Student: The target is a DUF1844 domain-containing protein from Desulfobacterales. Its site mixes helical leucines with serines, asparagines, glutamates and a loop. How does a binder cover the greasy parts while satisfying the polar ones?

The target sequence: MPEINFITFLLSLNSSALVHLGQHADPTSGATAKNLPVAKQTIDVIAMLEEKTRGNLTDEEKRLLTNVLYELRLLYVKETGGE

The starting design, a 72-residue minibinder: SAPPLDDDSPPEEVRRLVREALALAEELIRRSGPLEAAFYRAQYLSIRGSAEKGASRRSLLLRVMLFRAAVQ

A model of the two together, with the target as the first chain:
């Protein structure tokens, strides 16, 4: 496990959300486990991090966080509105 | 609000950046002990799987940028 910091934590949360949004199989288990409620919960955790870290992120960290939330929310909406 | 990433990136540039990120992950797997290698392998499969599933160019660029930032 690489050293835990904000970016490695954000990467891990993003990867988990993507699996639960059905974007690819879980690389650890190999399972496909689309689970929209868990994806939503993970997105909400990332949103909570944005609030708790306000004013305390580097420009790169803030840009990555903002983009991660934007993309995951778009994917979530797409998955809730599709078959 | 407006997305911070440029979604006008040429498709060939996105494919190149994805290939470079995958190559970086492979190198990190070779250079790392088993725990770090497992993390990099998971990221390799995530990026490759997203590309195979037809993720948008913006989505792929973000995943590449996030991975590269994480390994700096």
């Amino acid at each position: 496990m690489p050293e835990i910091n904000f970016i490695t934590f954000l990467l891990s949360l993003n990867s988990s959300a993507l699996v639960h949004l059905g974007q690819h199989a879980d690389p650890t288990s190999g399972a496909t486990a689309k689970n929209l409620p868990v994806a939503k919960q993970t997105i909400d955790v990332i949103a909570m991090l944005e609030e708790k870290t306000r004013g305390n992120l580097t420009d790169e960290e803030k840009r990555l966080l903002t983009n991660v939330l934007y993309e995951l929310r778009l994917l979530y909406v797409k998955e809730t509105g599709g078959e | 609000s407006a997305p911070p990433l440029d979604d006008d990136s040429p498709p060939e540039e996105v494919r190149r950046l994805v290939r470079e990120a995958l190559a970086l992950a492979e190198e990190l797997i070779r250079r790392s002990g088993p725990l770090e290698a497992a993390f990099y392998r998971a990221q390799y499969l995530s990026i490759r799987g997203s590309a195979e599933k037809g993720a948008s160019r913006r989505s792929l660029l973000l995943r590449v940028m996030l991975f590269r930032a994480a390994v700096q």

Tutor: Every structure and binding outcome here is computed, not measured. The binder starts with its second and third helices against the site. Each variant is built on, and compared with, the best design so far, called the reference.

Student: Were the binder to carry A70L, how would it fare?

Tutor: Likely far worse than the reference. In helix 3, A70 rests against target I7 and T8, whereas with leucine no reliable binding pose emerges. The larger side chain may lack room in this arrangement.

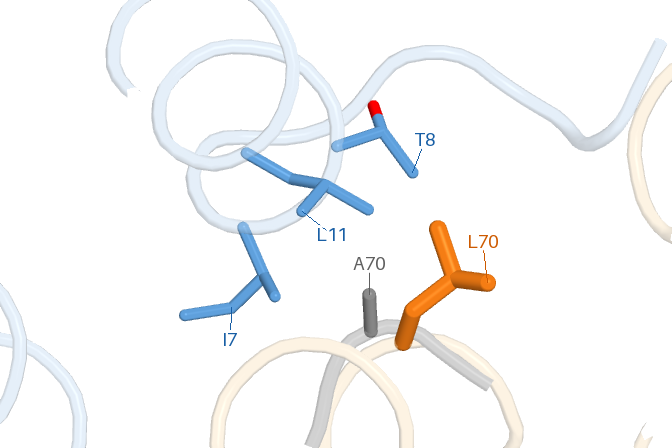
A70L, with the old side chain in gray, the new one in orange, and target I7, T8 and L11 in blue. These views use one predicted model apiece and draw its polar contacts as dashes; the description keeps to bonds found in a majority of the models.

Student: Is A70R deleterious to binding?

Tutor: Yes, severely, by prediction. The binder again has no dependable placement. A long, charged side chain plausibly fits poorly where alanine meets target I7 and T8.

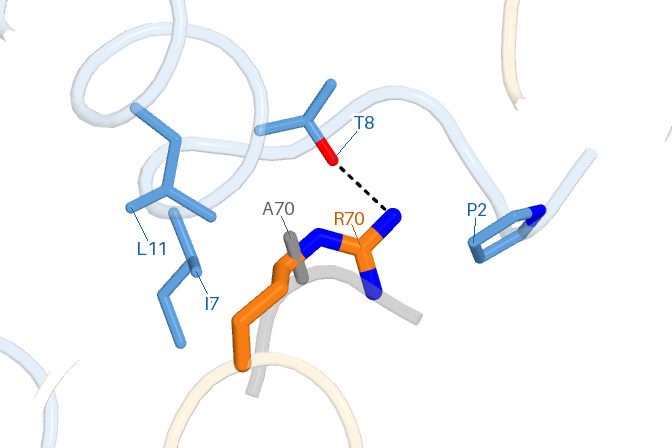
A70R with target P2, I7, T8 and L11.

Student: Does P3G tend to improve or spoil binding?

Tutor: It is predicted to do neither, so proline stays. Binder P3 lies in a loop with no lasting target contact, and glycine only grazes target Y70, so little seems to be at stake.

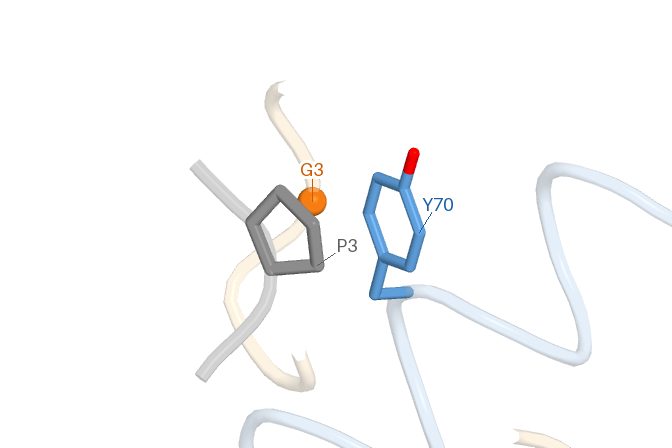
P3G with target Y70.

Student: How would L62M fare?

Tutor: Likely worse than the reference. At this helix 3 position, both side chains lie against target N67, V68 and E71, so the contacts alone don't explain the loss.

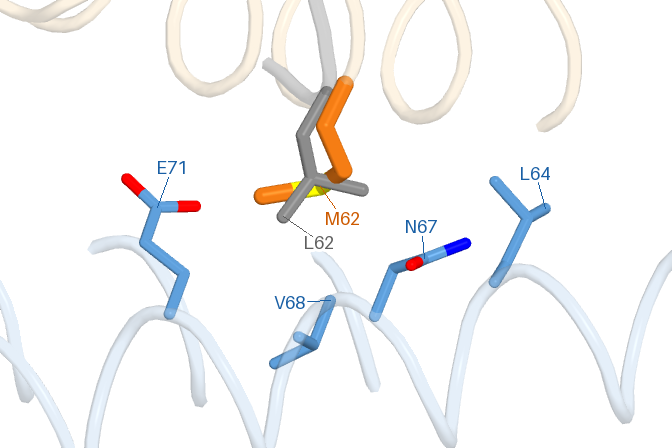
L62M with target L64, N67, V68 and E71.

Student: Is A42L+L45I+L66F deleterious?

Tutor: Yes, the predicted loss is large. In the reference, A42 and L45 in helix 2 meet target P27, while L66 in helix 3 nestles among target L10, L11, N14 and L64. The variant cannot be placed with confidence. The phenylalanine ring might crowd that recess, but three simultaneous edits leave the blame unassigned.

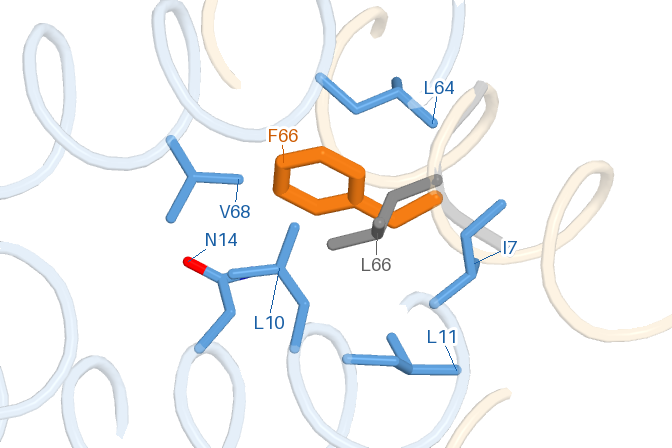
L66F, with the variant laid onto the earlier design's pose, beside target L10, L11, N14 and L64.

Student: Does Q43R help or hurt?

Tutor: It is expected to hurt. Q43, in helix 2, touches target L11 and hydrogen-bonds to target S15; with arginine the pose becomes uncertain. Glutamine's neutral amide both donates and accepts hydrogen bonds, and may suit that serine better than a longer, charged donor.

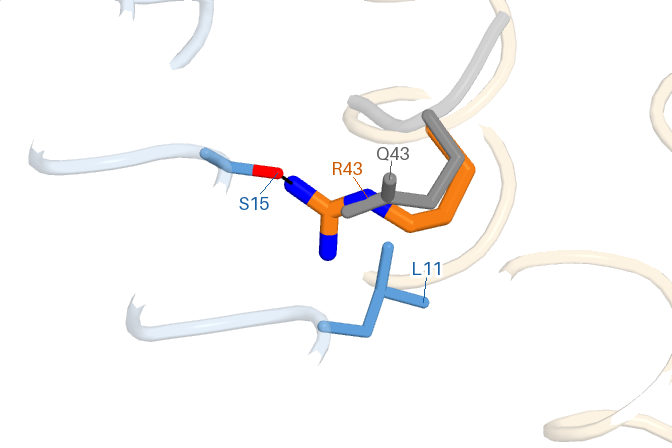
Q43R with target L11 and S15.

Student: Were the binder to carry L66V, how would it compare?

Tutor: Likely far worse than the reference, with no convincing pose. Valine is still hydrophobic, but it is shorter and probably cannot fill the space leucine occupies among target L10, L11, N14 and L64.

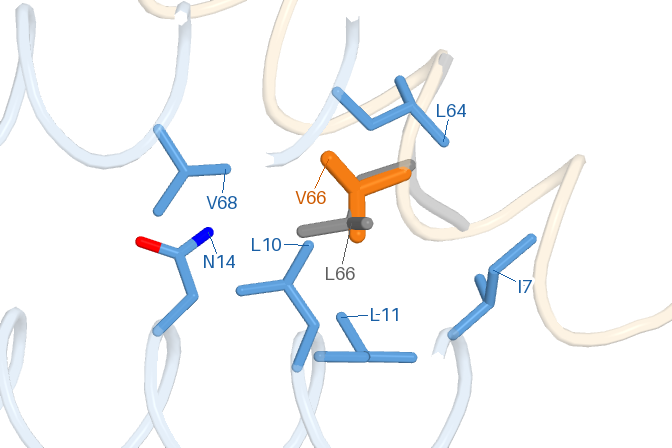
L66V with target L10, L11, N14 and L64.

Student: Is A42R deleterious?

Tutor: No, it is predicted to be advantageous, and this variant becomes the reference. Arginine leans on target P27, as alanine does. Its long aliphatic stem might cover the proline ring more fully, though the unchanged partner leaves the cause open.

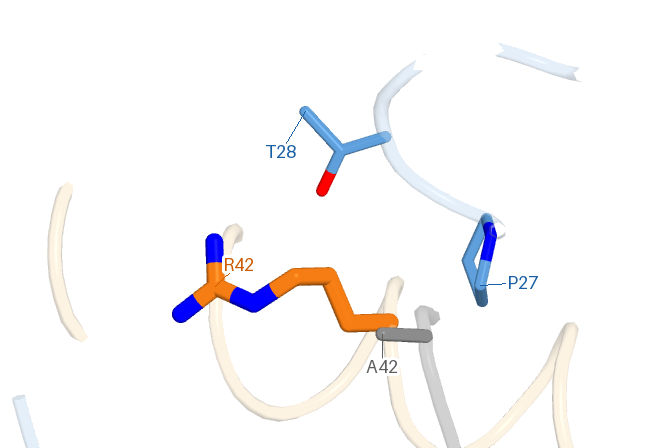
A42R with target P27 and T28.

Student: With R42 in place, does A70L improve or spoil binding?

Tutor: It is predicted to spoil it badly. A70 sits against target T8 in this reference, and leucine leaves the binder without a trustworthy pose. Space there still appears tight.

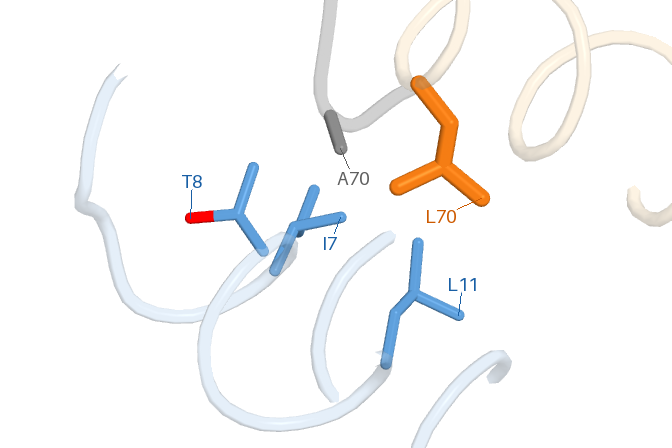
A70L with target I7, T8 and L11.

Student: How would L66I fare?

Tutor: Likely worse than the reference. Isoleucine keeps target L11 and picks up V68, but loses L10, N14 and L64. It has leucine's size but branches nearer the backbone, which suggests that shape matters here as well as greasiness.

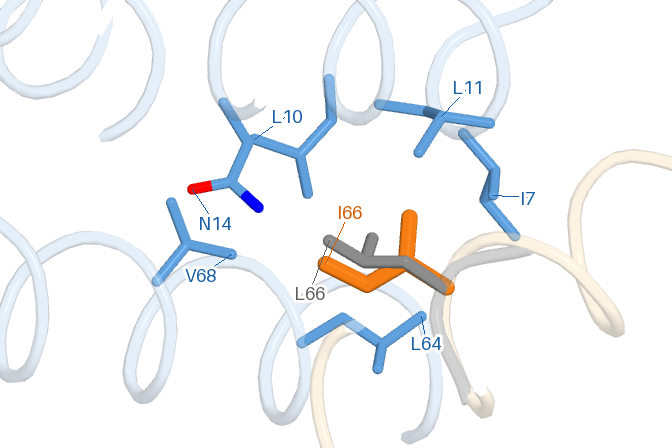
L66I with target L10, L11, N14, L64 and V68.

Student: Is L45I+G49L+R63M deleterious?

Tutor: No, modelled binding improves, and all three edits join R42 in the new reference. In helix 2, I45 keeps the contact with target P27, and L49 rests on target A25, where glycine only skims Q23 and H24. In helix 3, M63 retains arginine's contact with target L18 and adds H24.

The binder also shifts. Its S46 gains a hydrogen bond to the target's A25 backbone and a contact with P27, its F39 trades target M1 and P2 for S12, and its Q43 leaves target L11. More nonpolar surface against the target loop may help, but no single edit can take the credit.

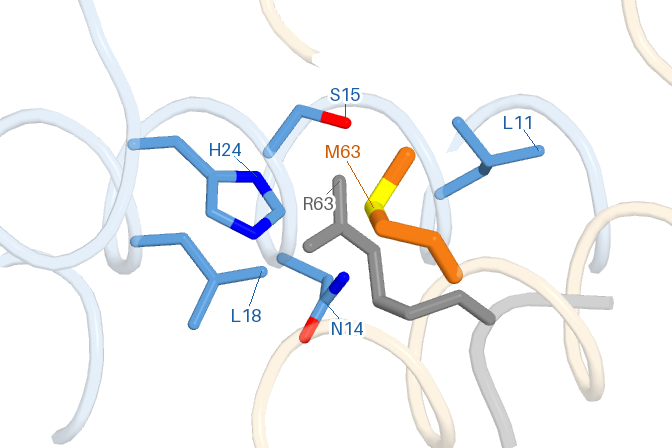
R63M with target L11, N14, S15, L18 and H24.

Student: Does L62A+L66F+A69H tend to improve or spoil binding?

Tutor: It is expected to spoil it greatly. In the reference's helix 3, L62 meets target V68 and E71, L66 meets target L10, L11, N14 and V68, and A69 meets target I7 and L64. The variant has no reliable pose. Shrinking one side chain while enlarging two probably disrupts a closely fitted face, though their effects cannot be separated.

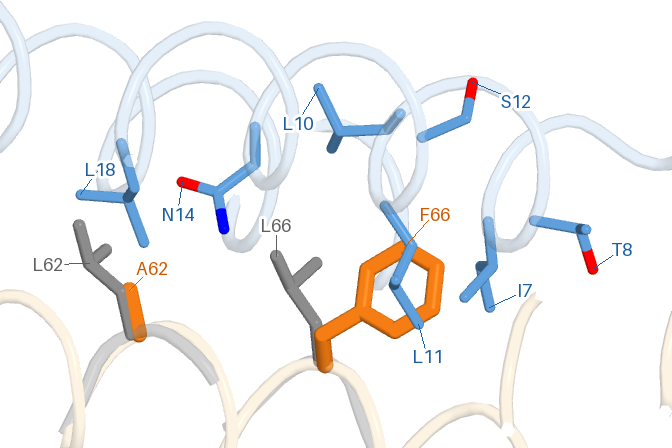
L66F and L62A, with the variant laid onto the earlier design's pose, beside target I7, L10, L11, N14 and L18.

Student: Were the binder to carry F39Y, how would it do?

Tutor: Likely on par with the reference, which keeps phenylalanine. F39, in helix 2, lies against target L11 and S12, while tyrosine only brushes those and S15. The added hydroxyl seems tolerated without offering a gain.

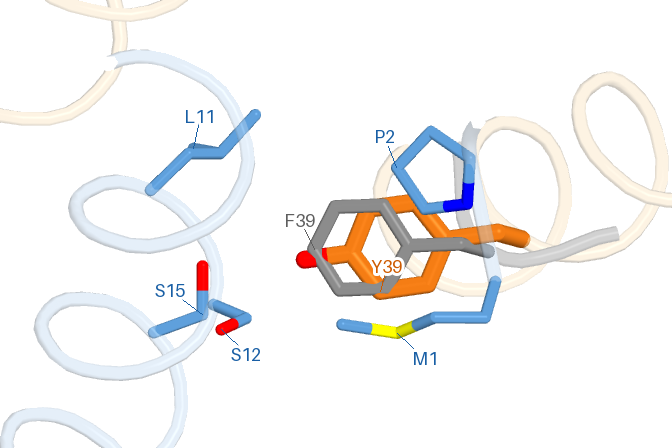
F39Y with target L11, S12 and S15.

Student: Is F39K deleterious?

Tutor: Yes, strongly so in the prediction, and no dependable pose remains. Lysine replaces the ring beside target L11 and S12 with a flexible, charged chain. Since tyrosine is tolerated, a broad, uncharged surface is probably what counts.

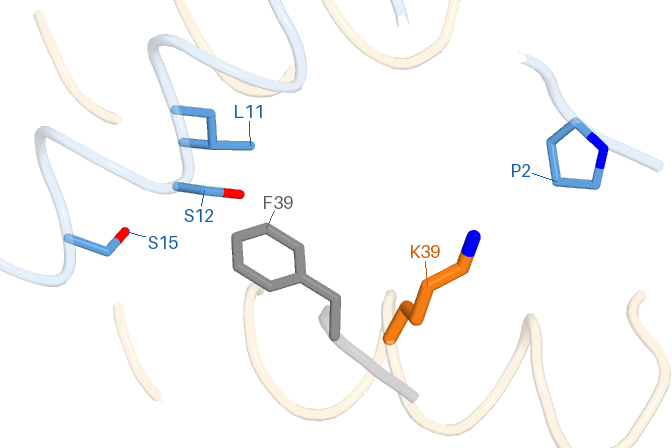
F39K with target P2, L11, S12 and S15.

Student: Does Y40D help or hurt?

Tutor: It is predicted to hurt a great deal. Y40, in helix 2, only lightly touches target T8 and L11, and aspartate has no steady partner. The binder shifts, losing the hydrogen bonds from Q43 to target S15 and from S46 to the target's A25 backbone, while F39 moves from target S12 to P2. New hydrogen bonds, between the backbones of binder E36 and target M1 and from binder R42 to target T28, apparently don't compensate. A residue with little direct contact may still help set the pose.

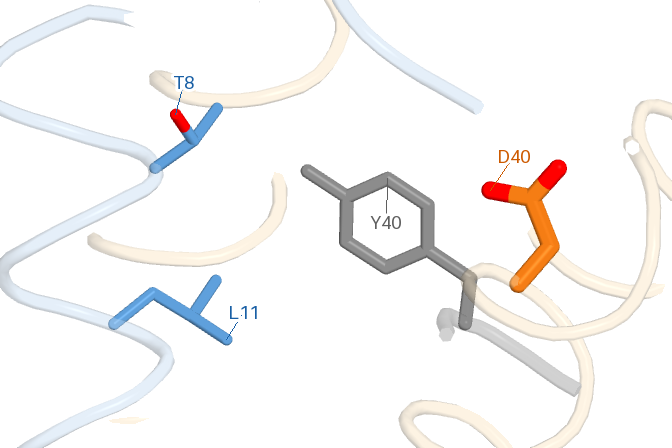
Y40D with target T8 and L11.

Student: How would A70L fare on the present reference?

Tutor: Likely better, and it is carried forward. Here A70 scarcely reaches target I7 and L11, whereas leucine settles against I7, and binder Y40 and M63 both gain packing against target L11. The same edit is predicted to be very damaging on the earlier references, so the shift accompanying L45I+G49L+R63M plausibly opens room for it.

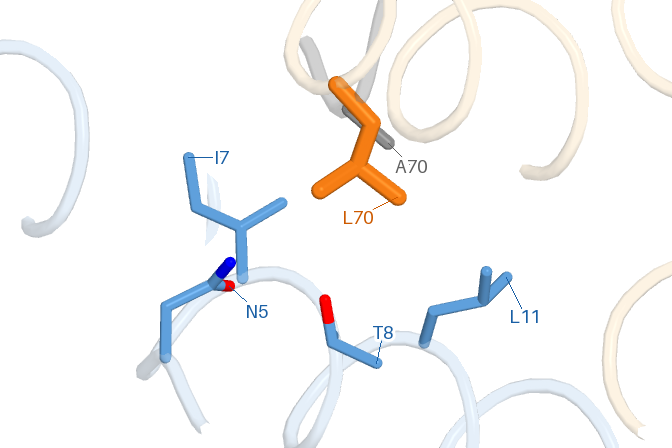
A70L with target N5, I7, T8 and L11.

Student: Which design is best overall?

Tutor: The one carrying A42R+L45I+G49L+R63M+A70L. It is predicted to bind far better than the start, with a confidently modelled interface.

Its sequence: SAPPLDDDSPPEEVRRLVREALALAEELIRRSGPLEAAFYRRQYISIRLSAEKGASRRSLLLMVMLFRALVQ

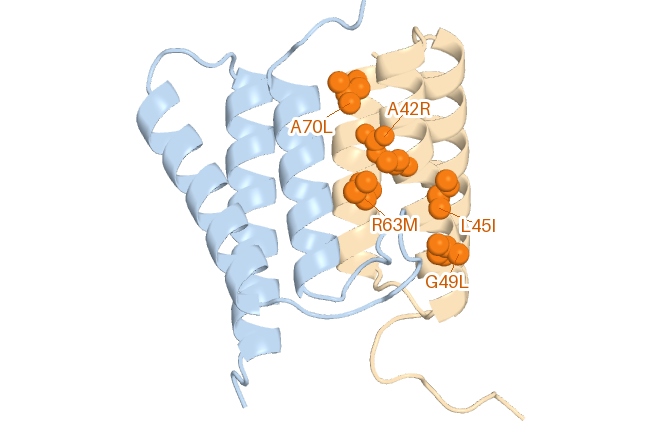
The whole final complex, with the target in pale blue, the binder in pale orange and side chains that differ from the start as orange spheres.

Student: So what does this target want from a binder?

Tutor: The predictions favor a closely fitted nonpolar face on helix 3. Leucine is preferred at 66, among target L10, L11, N14 and V68, and at 62, against target V68 and E71. Binder M63 spans target L11, L18 and H24, while A69 and L70 cover target I7, with leucine at 70 favored only where the pose seems to leave room.

On helix 2, they favor aromatic rings at 39 and 40 beside target L11, with R42, I45 and L49 against the target loop at P27 and A25. Neutral polar side chains answer the polar groups: Q43 hydrogen-bonds to target S15, and S46 and S50 to the target's A25 backbone. Back on helix 3, R58 forms a salt bridge with target E71.

They disfavor valine or isoleucine at 66, methionine at 62, and the charges brought by F39K, Y40D, Q43R and A70R. Each verdict belongs to the design it is computed on, so an edit rejected in one pose may deserve another look when the pose changes.